Tuning a nanobody against a bacteriocin immunity protein

The surface this nanobody covers is a patch of helices and adjoining loops on a bacteriocin immunity protein from Lactiplantibacillus. It mixes hydrophobic side chains with polar and positively charged ones. All structures and binding outcomes here are computer predictions, not measurements.

Target sequence: MFLKSKRPAILNQVGDLVQNSTISPAERQLLLAAQKGLASGHYDEQVAQQLKRQLSVLAMNRHLTPAMTSFFIELSRQYLGYGQRGMVSLW

Starting nanobody: QVQLQESGGGLVQAGGSLRLSCKASGISLSRTATTWYRQAPGKERELVALIDADGIVLTVDSVKGRFTISRDNVQNTVYLEMNNLKPEDTAVYYCNAADKRRRAEYWGQGTQVTVSS

Numbering runs sequentially along each chain. At the start, the binder's CDR2 loop lies against target residues including Gln49, Lys52, Phe72 and Ile73, while CDR1 meets target Ser76 and CDR3 meets target Arg77, Gln78 and Leu80. Mutations are always in the binder, and each mutant is compared with its parent, the best design so far.

Does R31G+I56W improve binding to the target?

Prediction: No, it makes binding far worse. In the parent, Arg31 grazes target Leu80 and Ile56 rests against target Lys52 and Arg53. Tryptophan may be too bulky there, but the mutant cannot be placed reliably, so the cause is uncertain.

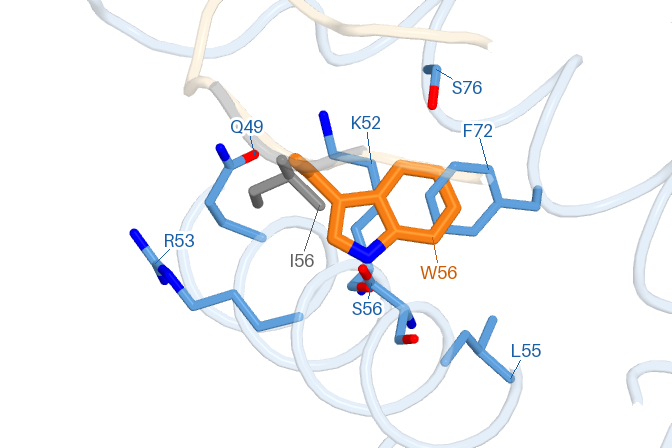
I56W overlaid on the parent's pose near target Lys52 and Arg53, with the old side chain gray, the new one orange and target residues blue. Throughout, dashed lines are the polar contacts of just the one model drawn; the text goes by what most predictions agree on, which may be fewer bonds.

What is the binding consequence of S30R+A98Y?

Prediction: Improvement. The gain is large, and this mutant becomes the parent. In CDR3, Tyr98 meets target Arg77 as alanine does, but its ring plausibly offers the arginine a broader face. In CDR1, Ser30 has no stable partner, whereas Arg30 approaches target Arg85, an unpromising pairing of like charges. Binder Leu50 and Leu58 also gain contact with target Phe72 and Leu64, respectively.

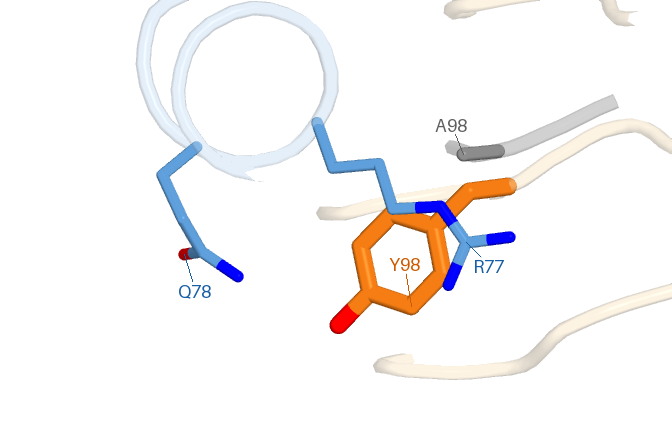
A98Y beside target Arg77 and Gln78.

Could S28I+R31K+A33L boost binding to the target?

Prediction: Yes, it likely boosts binding, and all three CDR1 mutations carry forward. Lys31 trades a glancing contact with target Leu80 for packing against target Tyr82, while position 28 stays uninvolved. Leu33 may fill the space over target Ser76 and Arg77 better than alanine. Binder Ala53 gains a backbone hydrogen bond with target Leu80, though binder Leu50 and Leu58 lose some packing.

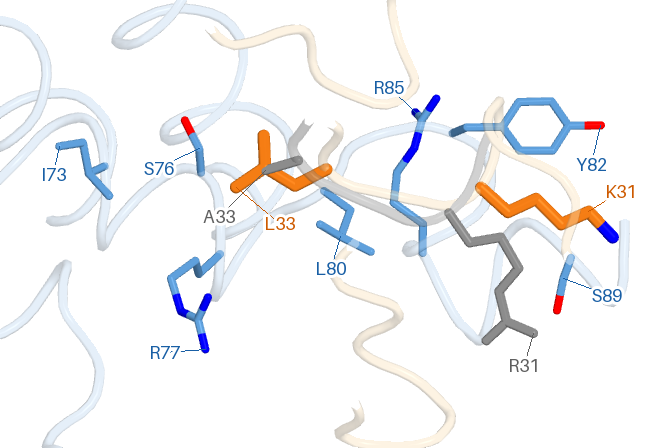
A33L and R31K with target Ser76, Arg77, Leu80 and Tyr82.

How does D54Y+L58Q+Y98R affect affinity?

Prediction: Affinity decreases sharply, and no dependable bound arrangement emerges. The parent's Asp54 hydrogen-bonds to target Gln49 and the Tyr82 backbone, and its Leu58 lies against target Phe72. The mutations could disturb both sites while setting a positive charge beside target Arg77.

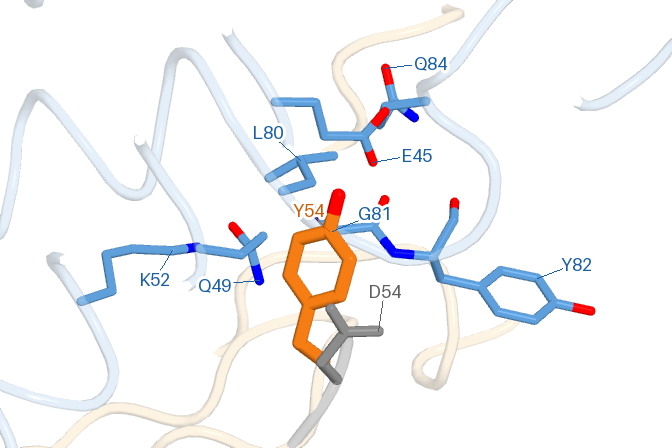
D54Y overlaid on the parent's pose near target Gln49, Gly81 and Tyr82.

Is binding diminished in L58D+R103L+E105I?

Prediction: Yes, greatly diminished, with no trustworthy placement on the target. Asp58 would put a charge against hydrophobic target Phe72, and Ile105 cannot keep glutamate's salt bridge to target Arg77. Binder Arg103 has no lasting contact to lose.

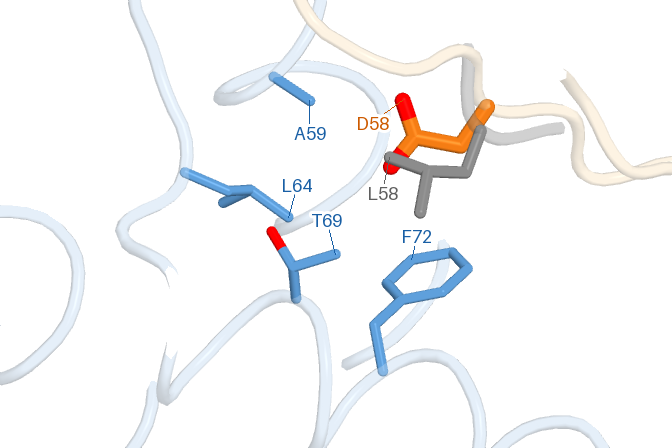
L58D overlaid on the parent's pose near target Leu64 and Phe72.

Does T32V+V57I compromise binding?

Prediction: No, binding is about the same, and the parent stays. Position 32 still only brushes target Leu80. Position 57 hydrogen-bonds to target Ser56 through its backbone, which probably explains why isoleucine serves as well as valine.

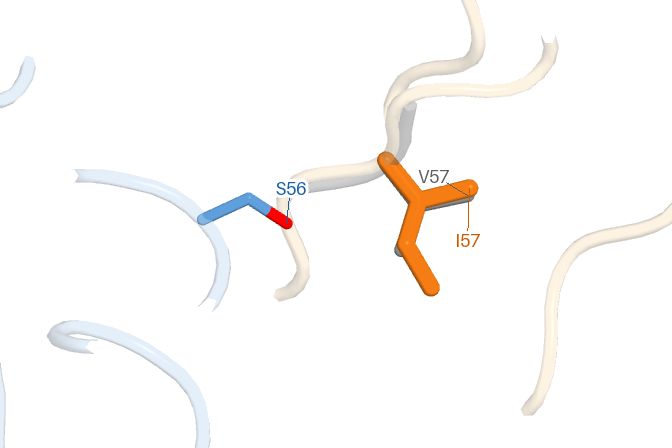
V57I beside target Ser56.

Does L50V+I56L+Y98N improve binding?

Prediction: No, it makes binding much worse. Val50 keeps target Phe72 and adds Ile73, Leu56 keeps target Lys52 and Arg53, and Asn98 still meets target Arg77. These contacts do not explain the drop, though losing the ring at position 98 is one possibility.

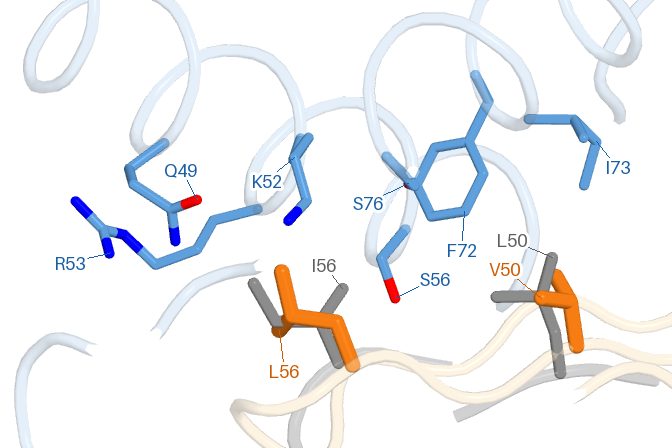
I56L and L50V with target Lys52, Arg53, Phe72 and Ile73.

What verdict describes the effect of D54L+L58N on binding?

Prediction: Decline. It is steep, and the complex cannot be modelled with confidence. Leu54 lacks aspartate's means of hydrogen-bonding to target Gln49 and Tyr82, while polar Asn58 seems a poorer partner than leucine for target Phe72.

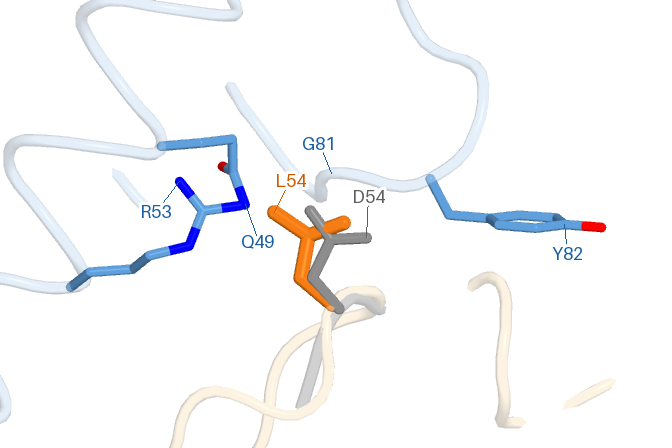
D54L overlaid on the parent's pose near target Gln49, Gly81 and Tyr82.

Could L33A+L50F+Y98F strengthen binding?

Prediction: No, it likely reduces binding greatly. Ala33 offers less bulk to target Ser76 and Arg77, Phe50 may crowd target Phe72, and Phe98 drops a hydroxyl near target Arg77. With no reliable structure for the mutant, the cause stays open.

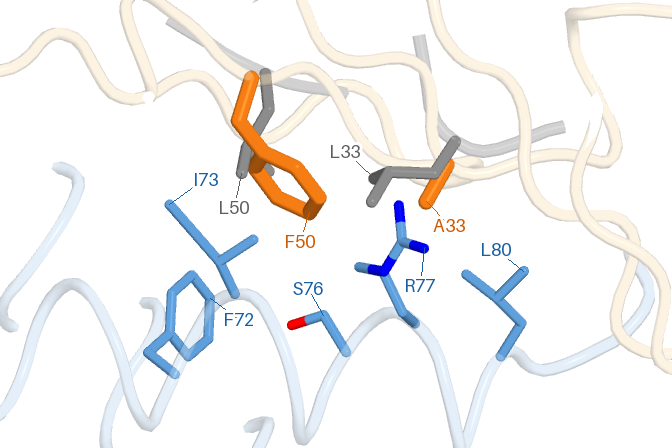
L33A and L50F with target Phe72, Ser76 and Arg77.

What does K31R+L33T do to affinity?

Prediction: Affinity decreases. Position 31 leaves target Tyr82 and merely skims Leu80. Thr33 keeps leucine's partners and adds a hydrogen bond to the backbone of target Ser76, but binder Ala53 loses its bond to target Leu80. The new polar contact apparently does not compensate.

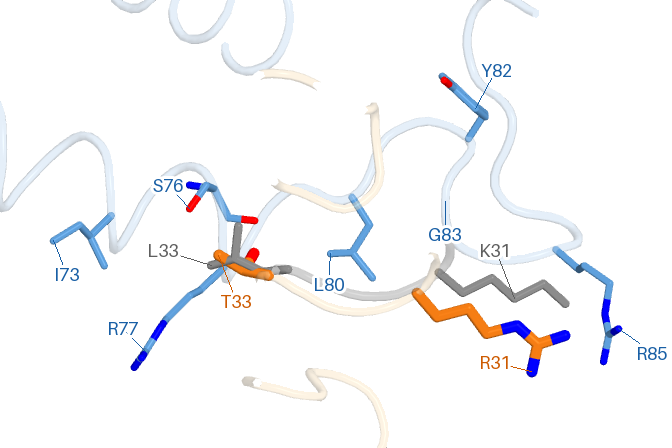
L33T and K31R with target Ser76, Leu80 and Tyr82.

Is binding weakened in L33Q+V57P+L58V?

Prediction: Yes, weakened. Proline, which has no backbone NH, loses valine's hydrogen bond to target Ser56. Gln33 adds bonds to the backbone of target Ile73 and Arg77, and Val58 touches target Ile73 as well as Phe72. However, the binder shifts, breaking the bonds from its Ala53 and Asp54 to target Leu80 and Gln49.

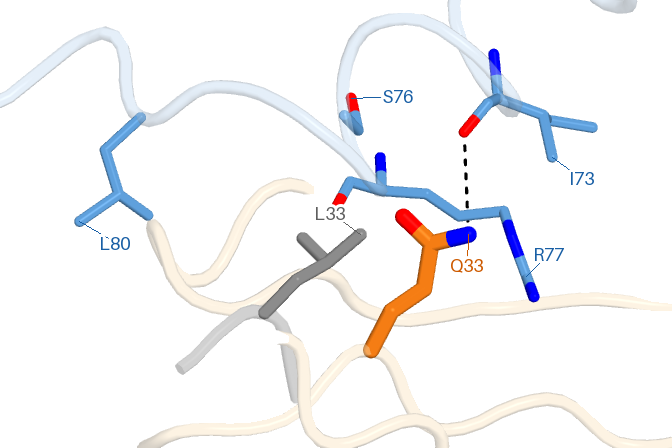
L33Q with target Ile73, Ser76 and Arg77.

Does R30P+L33A+R103W compromise binding?

Prediction: Yes, binding is compromised. The parent's Arg30 lies against target Tyr82, a contact that proline gives up. Ala33 still meets target Ser76 and Arg77, presumably less fully, and binder Ala53 loses its backbone bond. Position 103, previously free, gains only a faint touch on target Gln78.

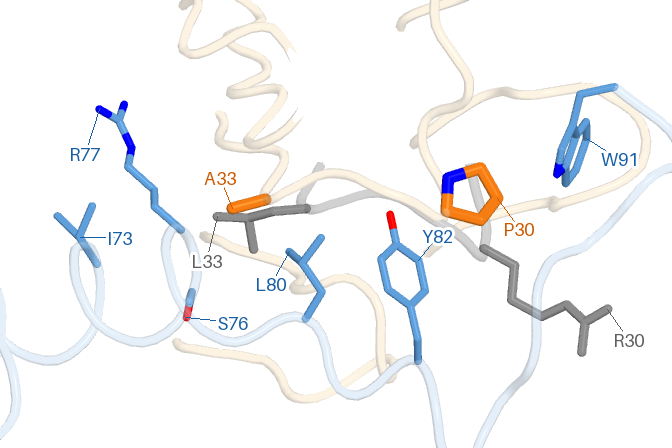
L33A and R30P with target Ser76, Arg77 and Tyr82.

Does T32V+Y98F+R103N improve binding?

Prediction: Yes, and this mutant becomes the parent. Phe98 stays against target Arg77, suggesting that tyrosine's hydroxyl is dispensable. Position 32 still grazes target Leu80, and position 103 remains free. Binder Leu50 regains target Ile73 and Ser76, and binder Ile56 reaches target Gln49, while hydrogen bonds to target His63 and the Gln78 backbone disappear. No single mutation can be credited.

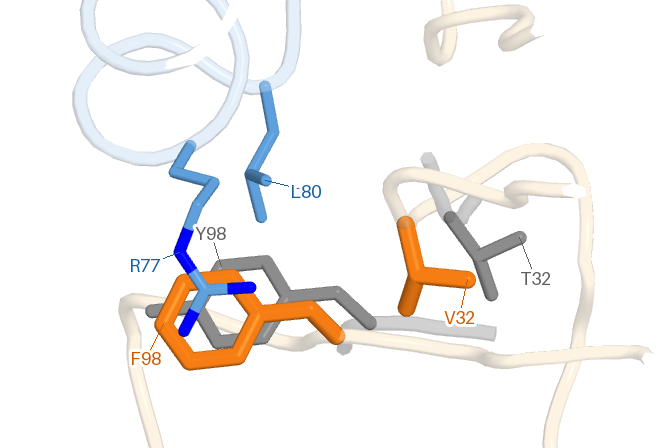
Y98F and T32V with target Arg77 and Leu80.

What does R30S+L33T+K100G mean for binding?

Prediction: Decline. The loss is large. The parent's Lys100 lies along target Arg77, Gln78 and Leu80 and hydrogen-bonds to that glutamine, whereas glycine hardly reaches the surface. Thr33 bonds to the backbone of target Ser76 but lets go of Arg77. Both losses probably matter, while position 30 is peripheral before and after.

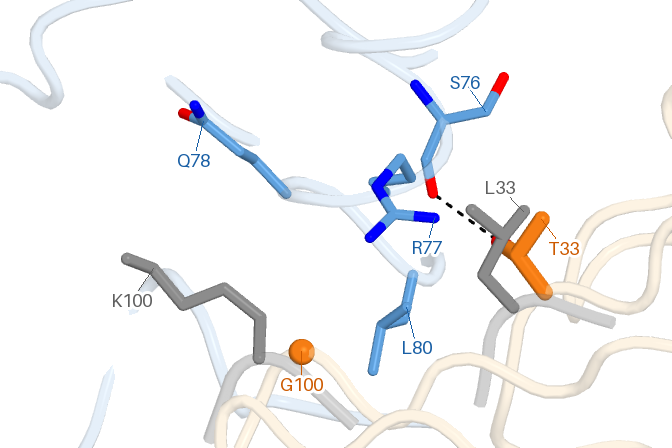
L33T and K100G with target Ser76, Arg77, Gln78 and Leu80.

Could D54Y+L58W boost binding?

Prediction: No, it likely reduces binding severely. Tyr54 touches target Gln49 and Gly81 but forfeits aspartate's hydrogen bonds, and binder Asp52 also loses its bond to target Gln49. Trp58 spreads from target Phe72 onto Thr69 and Ile73, yet the wider contact seems a poor exchange for the polar network.

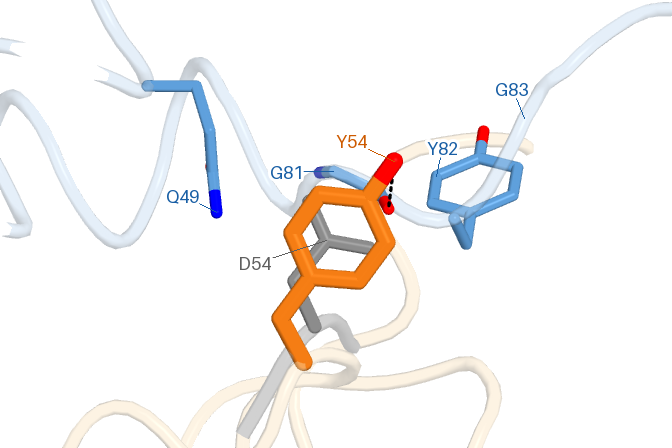
D54Y with target Gln49, Gly81, Tyr82 and Gly83.

How does L33Y+F98Y affect affinity?

Prediction: Affinity decreases greatly. Both positions keep their partners, target Ser76 and Arg77, but binder Leu50 trades target Ile73 and Ser76 for Phe72, and binder Asp54 loses its bond to target Tyr82. Since earlier parents tolerate Tyr98, crowding by Tyr33 is the likelier cause.

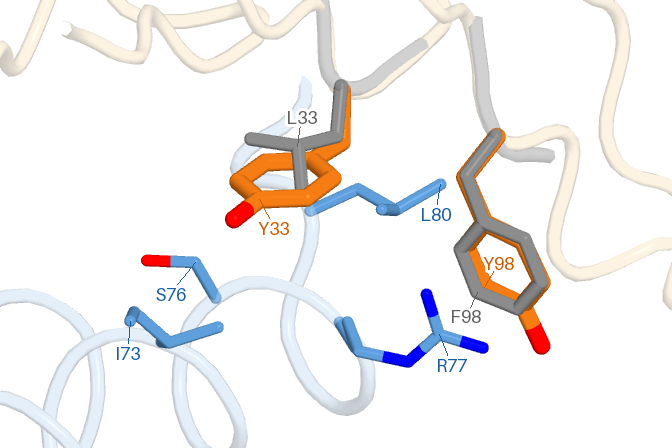
L33Y and F98Y with target Ile73, Ser76 and Arg77.

The best design overall carries S28I+S30R+R31K+T32V+A33L+A98F+R103N. It has a confidently modelled interface and is predicted to bind far better than the start.

Final sequence: QVQLQESGGGLVQAGGSLRLSCKASGIILRKVLTTWYRQAPGKERELVALIDADGIVLTVDSVKGRFTISRDNVQNTVYLEMNNLKPEDTAVYYCNAFDKRRNAEYWGQGTQVTVSS

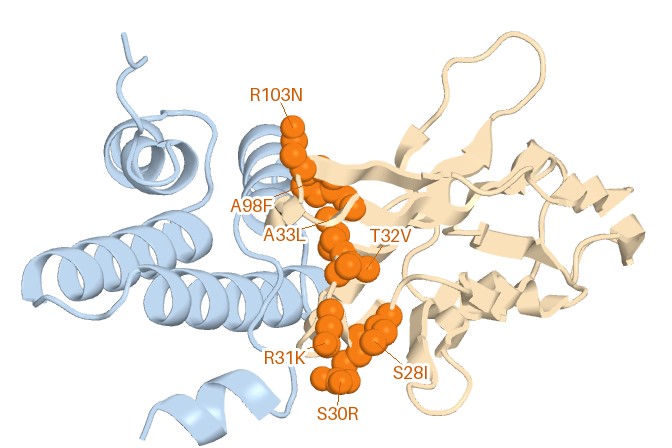
The final complex, with the target pale blue, the binder pale orange and side chains that differ from the start as orange spheres.

What does this target want from a binder? Every mutant combines mutations, so preferences at single positions are inferences. The predictions favor leucine at binder position 33, over target Ser76 and Arg77, with an aromatic ring at 98 and glutamate at 105 attending that same arginine. They favor a long Lys100 in CDR3, reaching target Gln78 and Leu80.

In CDR2, they favor keeping Asp52 and Asp54 for polar contacts with target Gln49, Lys52 and the loop around Tyr82. Binder Leu50, Ile56 and Leu58 supply medium-sized hydrophobic side chains, and positions 53 and 57 supply backbone hydrogen bonds. Framework Leu47 and Lys64 also touch the target but go untested.

The predictions disfavor designs with small, polar or aromatic residues at binder position 33, polar or very bulky ones at 58, proline at 57, glycine at 100, or leucine or tyrosine in place of Asp54.